The starting design is a 118-residue nanobody set against indole-3-glycerol-phosphate synthase from a hydrothermal vent metagenome. Every structure and binding effect described here is computed, and none is measured.

Target sequence: MLIVGDPWIEYSGLYSIKSIDDIKRTPPNSIVLLDNISDSIEVLKYTQREGVSTALRVDDIKSAIYAHLLSVKYIISPASIAKELQSIAQNYLFDSLIMVEISDSSEIESYAKMGIDGVILPAAIKTEEDYAK

Starting nanobody: EVQLVESGGGLVQPGGSLRLSCAASGYTVSTYRNGWYRQAPGKGREFVAAIKRAGILNYADSVKGRFTISRDNSKNTVYLQMNSLRAEDTAVYYCAAPYSNDLSSIYWGQGTQVTVSS

Residues are numbered sequentially along each chain, without an antibody numbering scheme. The nanobody sits over the target's L93–L97 stretch and the neighboring helices. From CDR1, R33 hydrogen bonds to the target's L93 backbone. From CDR2, K52 and R53 form salt bridges with the target's D117 and D95, while I56 covers a largely hydrophobic patch. Framework residues Y37 and F47 meet the target around Q90, and CDR3 reaches its H68, S71 and Y92. Each round edits the best design so far, called the template, and is judged against it.

Round 1 makes R33E/N101P/D102N. In the template, R33 lies along the target's L93, F94 and D95, N101 hydrogen bonds to its H68 and S71, and D102 grazes its L69. By the model's reckoning, the variant is a much weaker binder, with no reliable placement on the target. Glutamate would bring negative charge beside the target's D95, and proline lacks both asparagine's side-chain amide and a backbone NH, so either could be responsible.

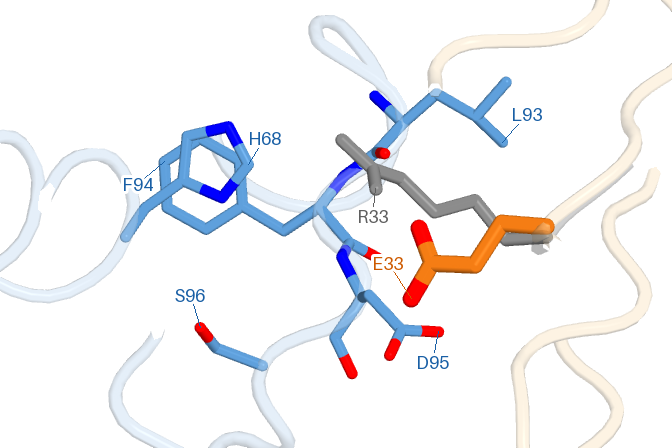
R33E, laid onto the template's pose near the target's L93, F94 and D95, with the old side chain gray, the new one orange and target residues blue. Dashes in these pictures mark polar contacts in a single prediction; the text counts only contacts that most of the models share.

Round 2 tries A50I/A96P, replacing two alanines at the edge of the target's L93. Owing to these edits, the predicted complex weakens greatly and has no dependable geometry. Isoleucine may crowd a tight space, or proline may distort the base of CDR3.

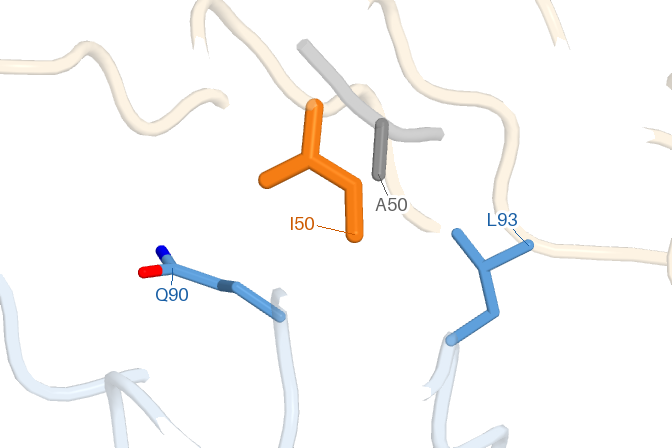
A50I beside the target's Q90 and L93.

Round 3 makes P98M, at a proline resting against the target's L93. Relative to the template, the edit seems in the model to disfavor complex formation. Methionine still meets L93, and the binder's K52 gains a hydrogen bond to the target's F94 backbone, but its I56 loses the target's L2 and D117. The longer side chain may shift how the nanobody sits.

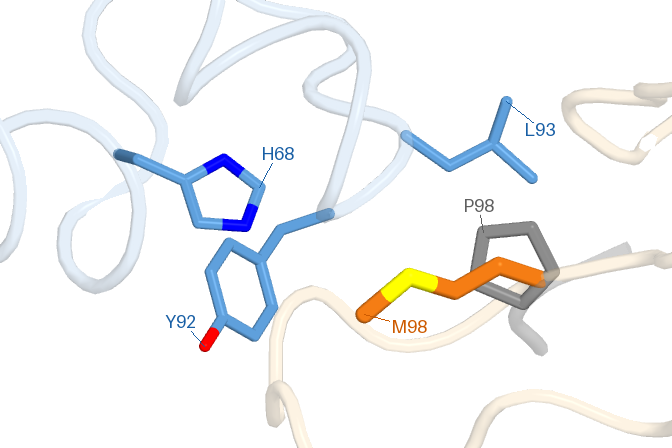
P98M with the target's H68, Y92 and L93.

Round 4 combines P98I/D102E, changing the same proline and the aspartate that skims the target's L69. This pair tends to worsen predicted binding severely, leaving no trustworthy arrangement of the two chains. A branched side chain may fit poorly at 98, though the longer acid could also contribute.

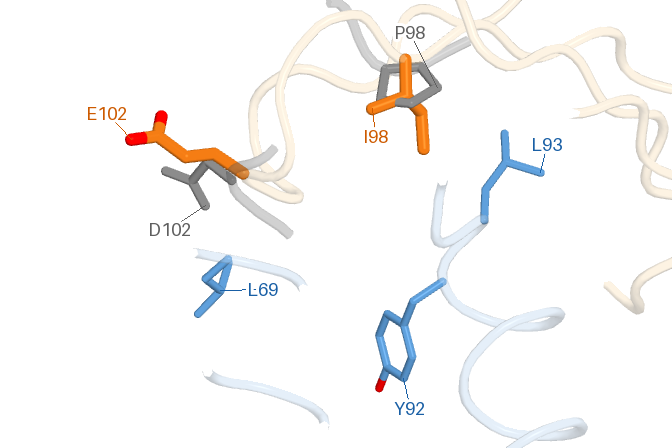
P98I/D102E near the target's L69, Y92 and L93.

Round 5 brings T31S/I56F/S104G. Of the old residues, only I56 makes lasting contact, with the target's M1, L2, L97 and D117. Compared with the template, the variant is predicted to enhance affinity, and it becomes the new template. F56 lies against L97 and D117, G104 brushes the target's L69, and the binder's K52 gains a hydrogen bond to the target's F94 backbone. A flat ring may cover L97 better, and glycine may let CDR3 relax, but no single edit can be credited.

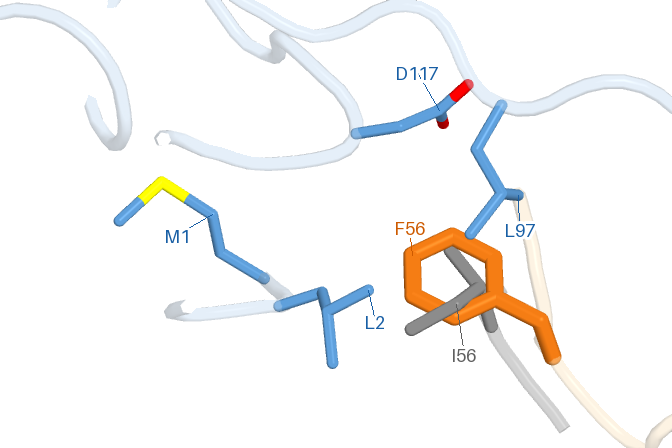
I56F with the target's M1, L2, L97 and D117.

Round 6 makes P98A, at a proline that in this template has no consistent contact with the target. By the model's reckoning, the variant is a much stronger binder, and the edit is carried forward. Alanine only grazes the target's L93, but the binder's N101 now lies against the target's H68 and makes two hydrogen bonds involving backbone atoms. The benefit is probably indirect: removing the proline ring without adding bulk may let CDR3 settle onto the target.

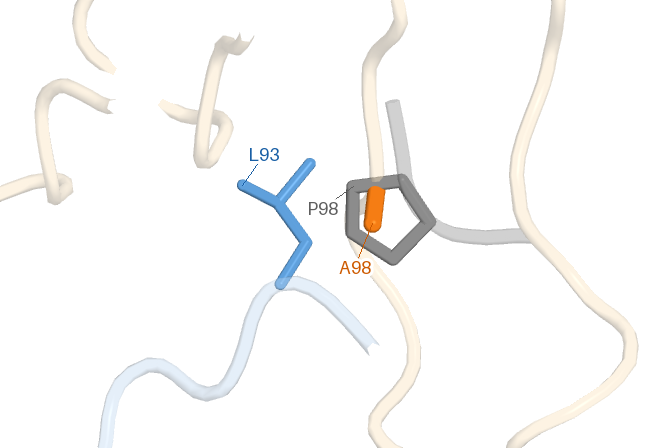
P98A beside the target's L93.

Round 7 tests K52G. The lysine hydrogen bonds to the target's F94 backbone and runs along its D95 and L97. With this edit the modelled complex weakens sharply, and no convincing bound position emerges. Glycine removes both the amine and the carbon chain beneath it, which suggests that this lysine is an anchor, although added flexibility in CDR2 may also count.

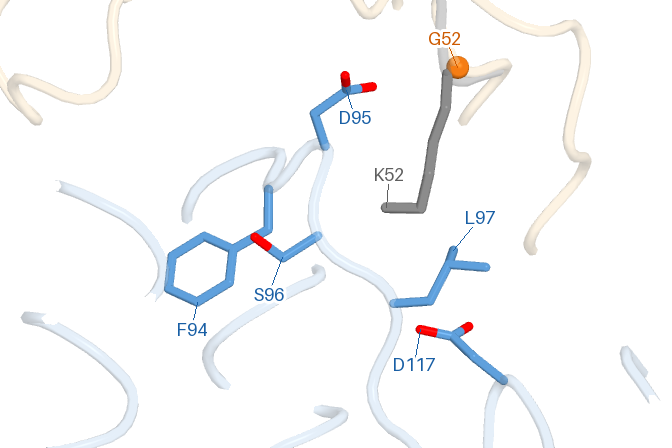
K52G, laid onto the template's pose, with the target's F94, D95, L97 and D117.

Round 8 makes F56I/G104S, restoring two starting residues. F56 covers the target's L97 and D117, while G104 now has no lasting contact. Relative to the template, the pair is predicted to disfavor complex formation strongly. Isoleucine keeps only L97, serine finds no partner, and the binder's K52 gains a bond to the target's S96 backbone. At least one of F56 and G104 therefore seems to matter, and the ring has the more direct role at the interface.

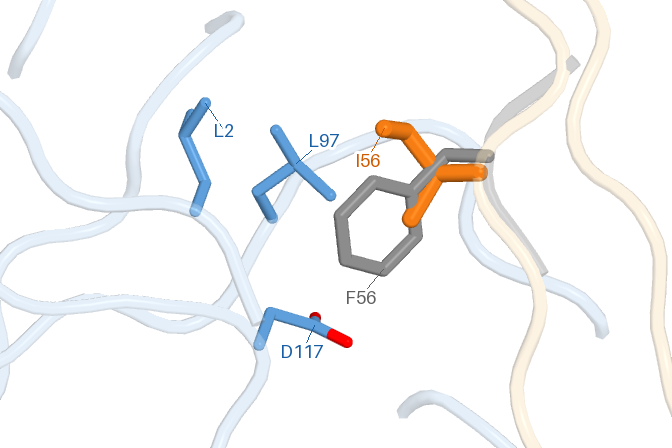
F56I with the target's L2, L97 and D117.

Round 9 introduces A97S/L103H. The binder's A97 lightly meets the target's L93, and its L103 leans on the target's Y92. This combination tends to worsen binding in the model. Serine keeps the light contact, but histidine leaves Y92 and merely skims the target's L69, while the binder's N101 loses a backbone hydrogen bond to the target's H68. A polar ring may be a poor substitute for leucine against the tyrosine.

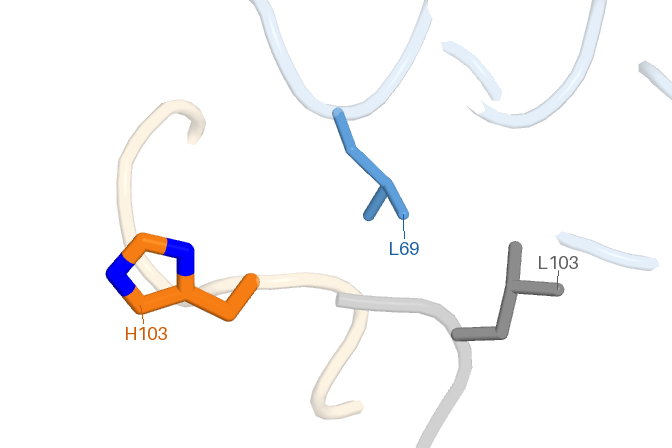
L103H near the target's L69, with the old binder laid onto the new pose.

Round 10 makes R33N/D102Y. R33 bonds to the target's L93 backbone and lies along L93 to D95, while D102 is at the fringe of the target's L69. The variant is predicted to reduce affinity greatly. Asparagine hydrogen bonds to D95 but gives up F94 and the L93 backbone bond, and tyrosine finds no stable partner. The binder's K52 and R53 also lose contacts with the target's D95. Small gains elsewhere apparently cannot repay the disturbance around that aspartate.

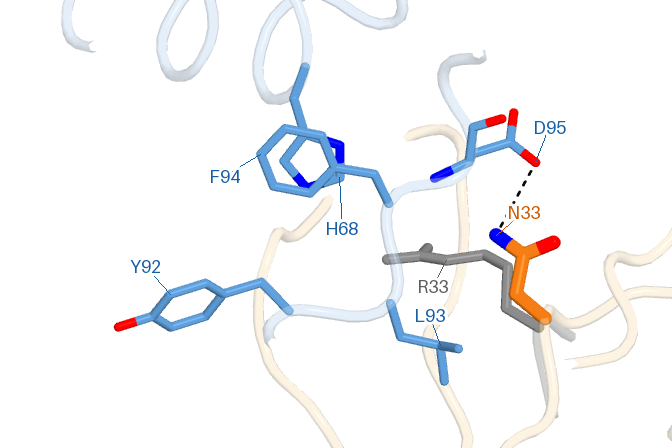
R33N with the target's L93, F94 and D95.

Round 11 pairs two conservative edits, K52R/L103I, at the lysine bonded to the target's F94 backbone and the leucine against its Y92. By the model's reckoning, the variant is a far weaker binder. Yet arginine keeps the lysine's contacts and adds a bond to the target's S96 backbone and a salt bridge with its D117, while isoleucine keeps Y92 and adds the target's I65. The contacts do not explain the loss, and they show that a busier interface need not be a better one.

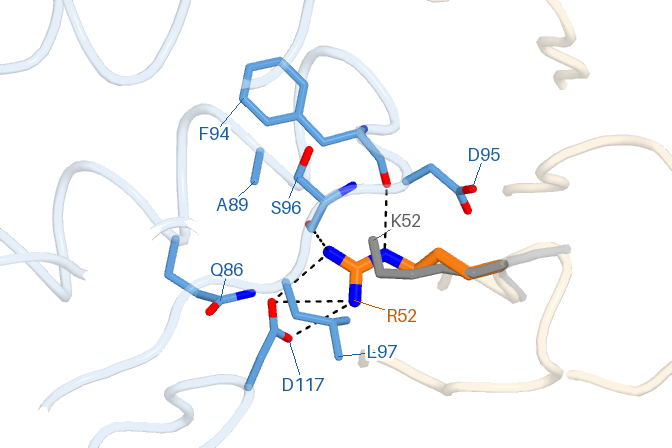
K52R among the target's F94, D95, S96, L97 and D117.

Round 12 tries R33N/A98R, replacing the arginine along the target's L93 to D95 and the alanine just within reach of L93. Owing to these edits, the predicted complex weakens. R98 reaches the target's H68 and L93 and hydrogen bonds to its Y92 and L93 backbones. N33 bonds to the target's D95, but the binder's K52 and R53 again lose contacts there. The new arginine may partly stand in for the old one, without restoring the arrangement around D95.

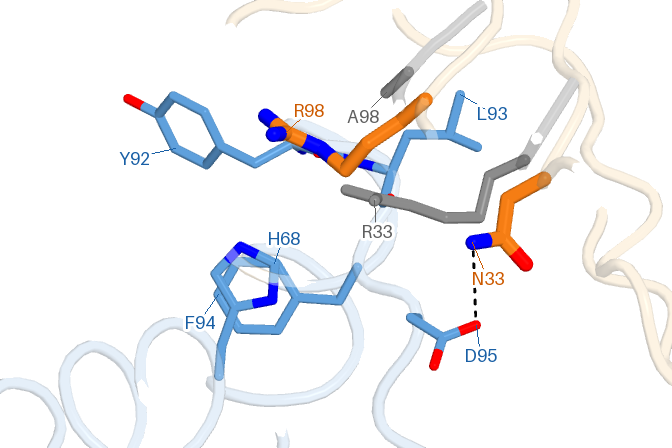
R33N/A98R with the target's H68, Y92, L93 and D95.

Round 13 makes R33N/A96N/D102W. Besides R33 and its bond to the target's L93 backbone, this replaces two residues in marginal contact with the target's L93 and L69. Relative to the template, the set seems in the model to disfavor complex formation heavily, and no credible docking results. Two larger side chains in CDR3 may compound the removal of the arginine.

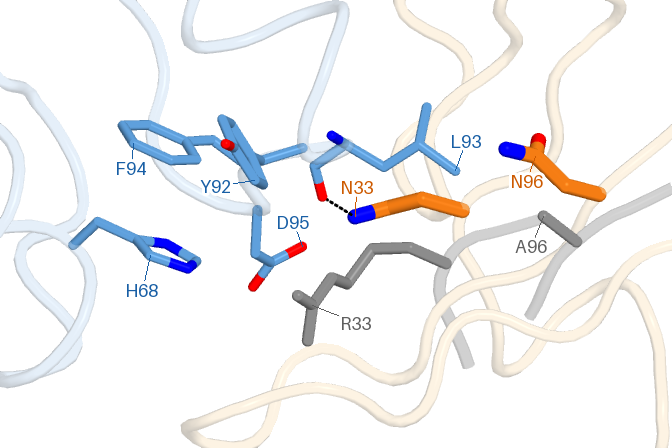
R33N/A96N near the target's Y92, L93, F94 and D95.

Round 14 is R33N/D102E, again at the arginine spanning the target's L93 to D95 and the aspartate near its L69. This pair tends to worsen computed binding by a wide margin. Asparagine bonds to both the L93 backbone and D95, and glutamate still grazes L69. The binder's K52 gains bonds to the target's S96 and D117 but slips off D95, and its R53 and N101 each lose a backbone hydrogen bond. Arginine's length and charge seem hard to replace, though position 33 is never changed alone.

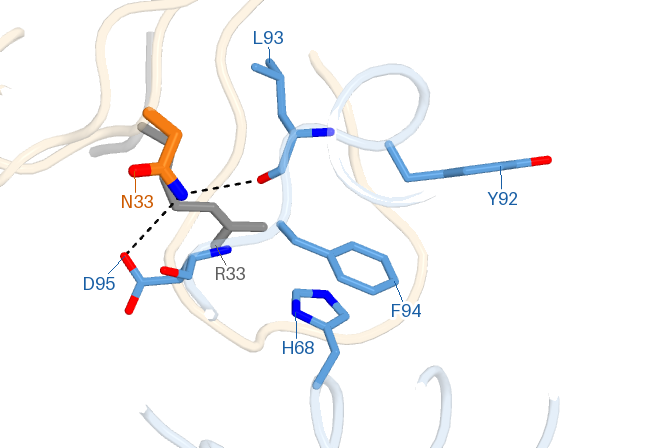
R33N beside the target's L93, F94 and D95.

Round 15 makes N34M/L103R. N34 has a faint contact with the target's L93, and L103 sits against its Y92. Compared with the template, the variant is predicted to reduce affinity. Methionine stays at the edge of L93, arginine holds no lasting contact, and the binder's N101 loses a backbone bond to the target's H68. As in round 9, a polar residue at 103 leaves Y92, which may loosen this part of CDR3.

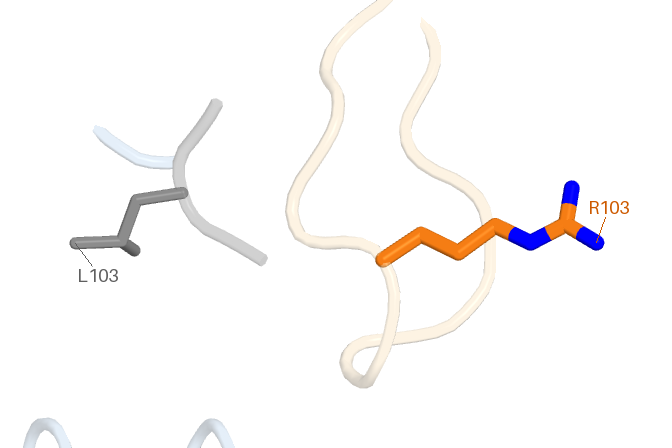
L103R, with the old binder laid onto the new pose and no target residue close enough to draw.

Round 16 brings A96V/N101F. A96 skirts the target's L93, while N101 hydrogen bonds to its H68 and S71 and touches its L69. By the model's reckoning, the variant binds far more weakly. Valine stays marginal, and phenylalanine lies against L69 and S71 with none of the asparagine's hydrogen bonds. The binder's Y37 gains a bond to the target's N91 backbone, while its R53 loses some contact with the target's D95. Trading well-placed polar bonds for hydrophobic bulk is the likeliest cost.

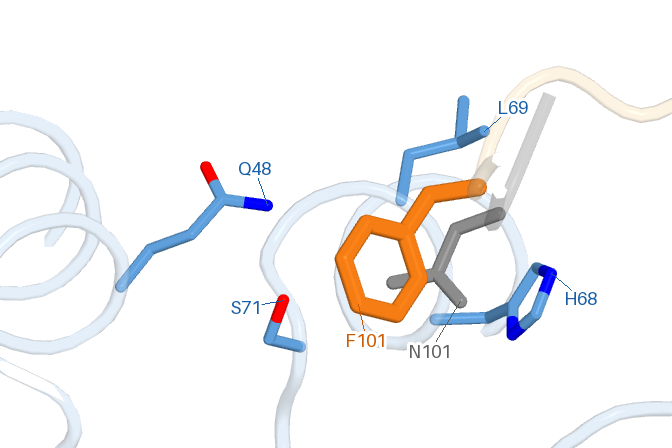
N101F with the target's H68, L69 and S71.

Round 17 tries F56P/A97V, at the ring covering the target's L97 and D117 and an alanine bordering its L93. With these edits the modelled complex weakens greatly. Proline retains only L97, and valine makes no more contact than alanine. As in round 8, a smaller residue at 56 gives up D117, and proline may also strain CDR2.

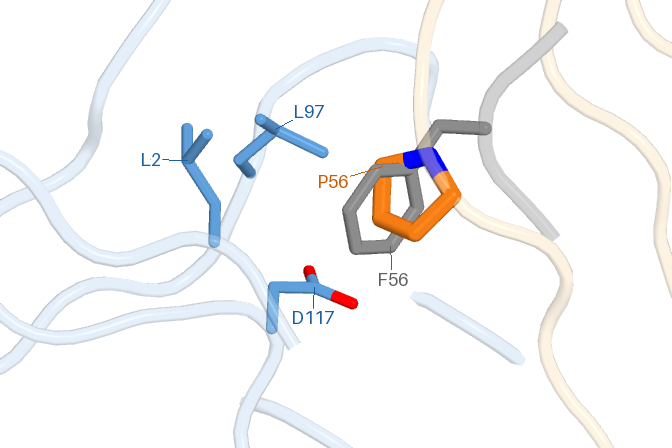
F56P with the target's L2, L97 and D117.

Round 18 makes Y32W/A54S, at two residues with no persistent contact with the target. Relative to the template, the pair is predicted to favor complex formation, and it is kept. Neither new residue holds a contact either, so the interface does not explain the gain. The edits may help shape the loops that carry the binder's R33, K52 and R53.

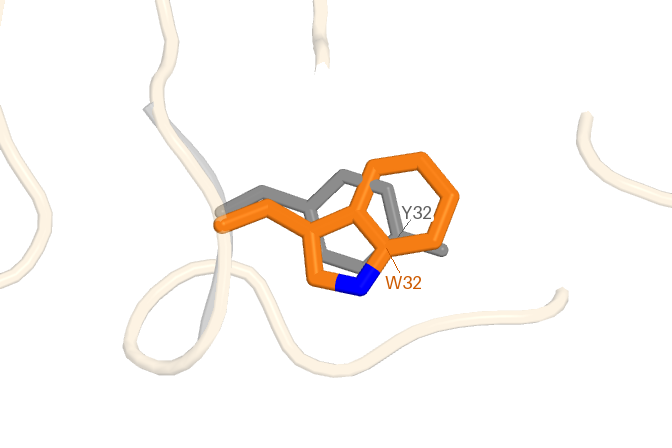
Y32W, with no target residue close enough to draw.

This variant is the best design overall. It carries T31S/Y32W/A54S/I56F/P98A/S104G, has a confidently modelled interface, and is predicted to bind much more strongly than the starting nanobody.

Final nanobody: EVQLVESGGGLVQPGGSLRLSCAASGYTVSSWRNGWYRQAPGKGREFVAAIKRSGFLNYADSVKGRFTISRDNSKNTVYLQMNSLRAEDTAVYYCAAAYSNDLGSIYWGQGTQVTVSS

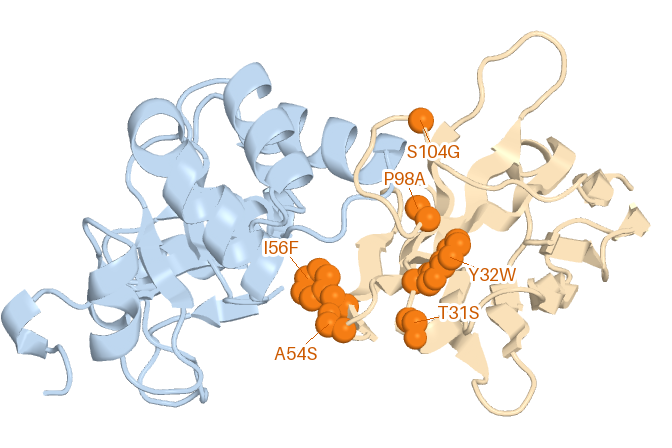
The whole final complex, with the target pale blue, the binder pale orange and the side chains that differ from the start as orange spheres.

For this target, the predictions favor long, positively charged side chains around its L93–L97 stretch. The binder's R33 and K52 bond to the exposed backbone there, and its R53 pairs with the target's D95. They also favor an aromatic ring at binder position 56 over the target's L97 and D117. In CDR3, they favor a small residue at 98, asparagine at 101 for the target's H68 and S71, and leucine at 103, which joins the binder's I106 against the target's Y92. Glycine at 104 and the W32/S54 pair belong to improved designs, though their separate effects are unknown. The binder's Y37, F47 and N58 hold the region around the target's Q90 and, like R53, go unedited.

The predictions disfavor stripping the side chain at 52, and proline or methionine at 98 compared with alanine. With less certainty, because the edits come in groups, they disfavor short or acidic residues at 33, smaller ones at 56, a hydrophobic ring at 101, polar side chains at 103, and added bulk at the alanines 50, 96 and 97 that border the target's L93.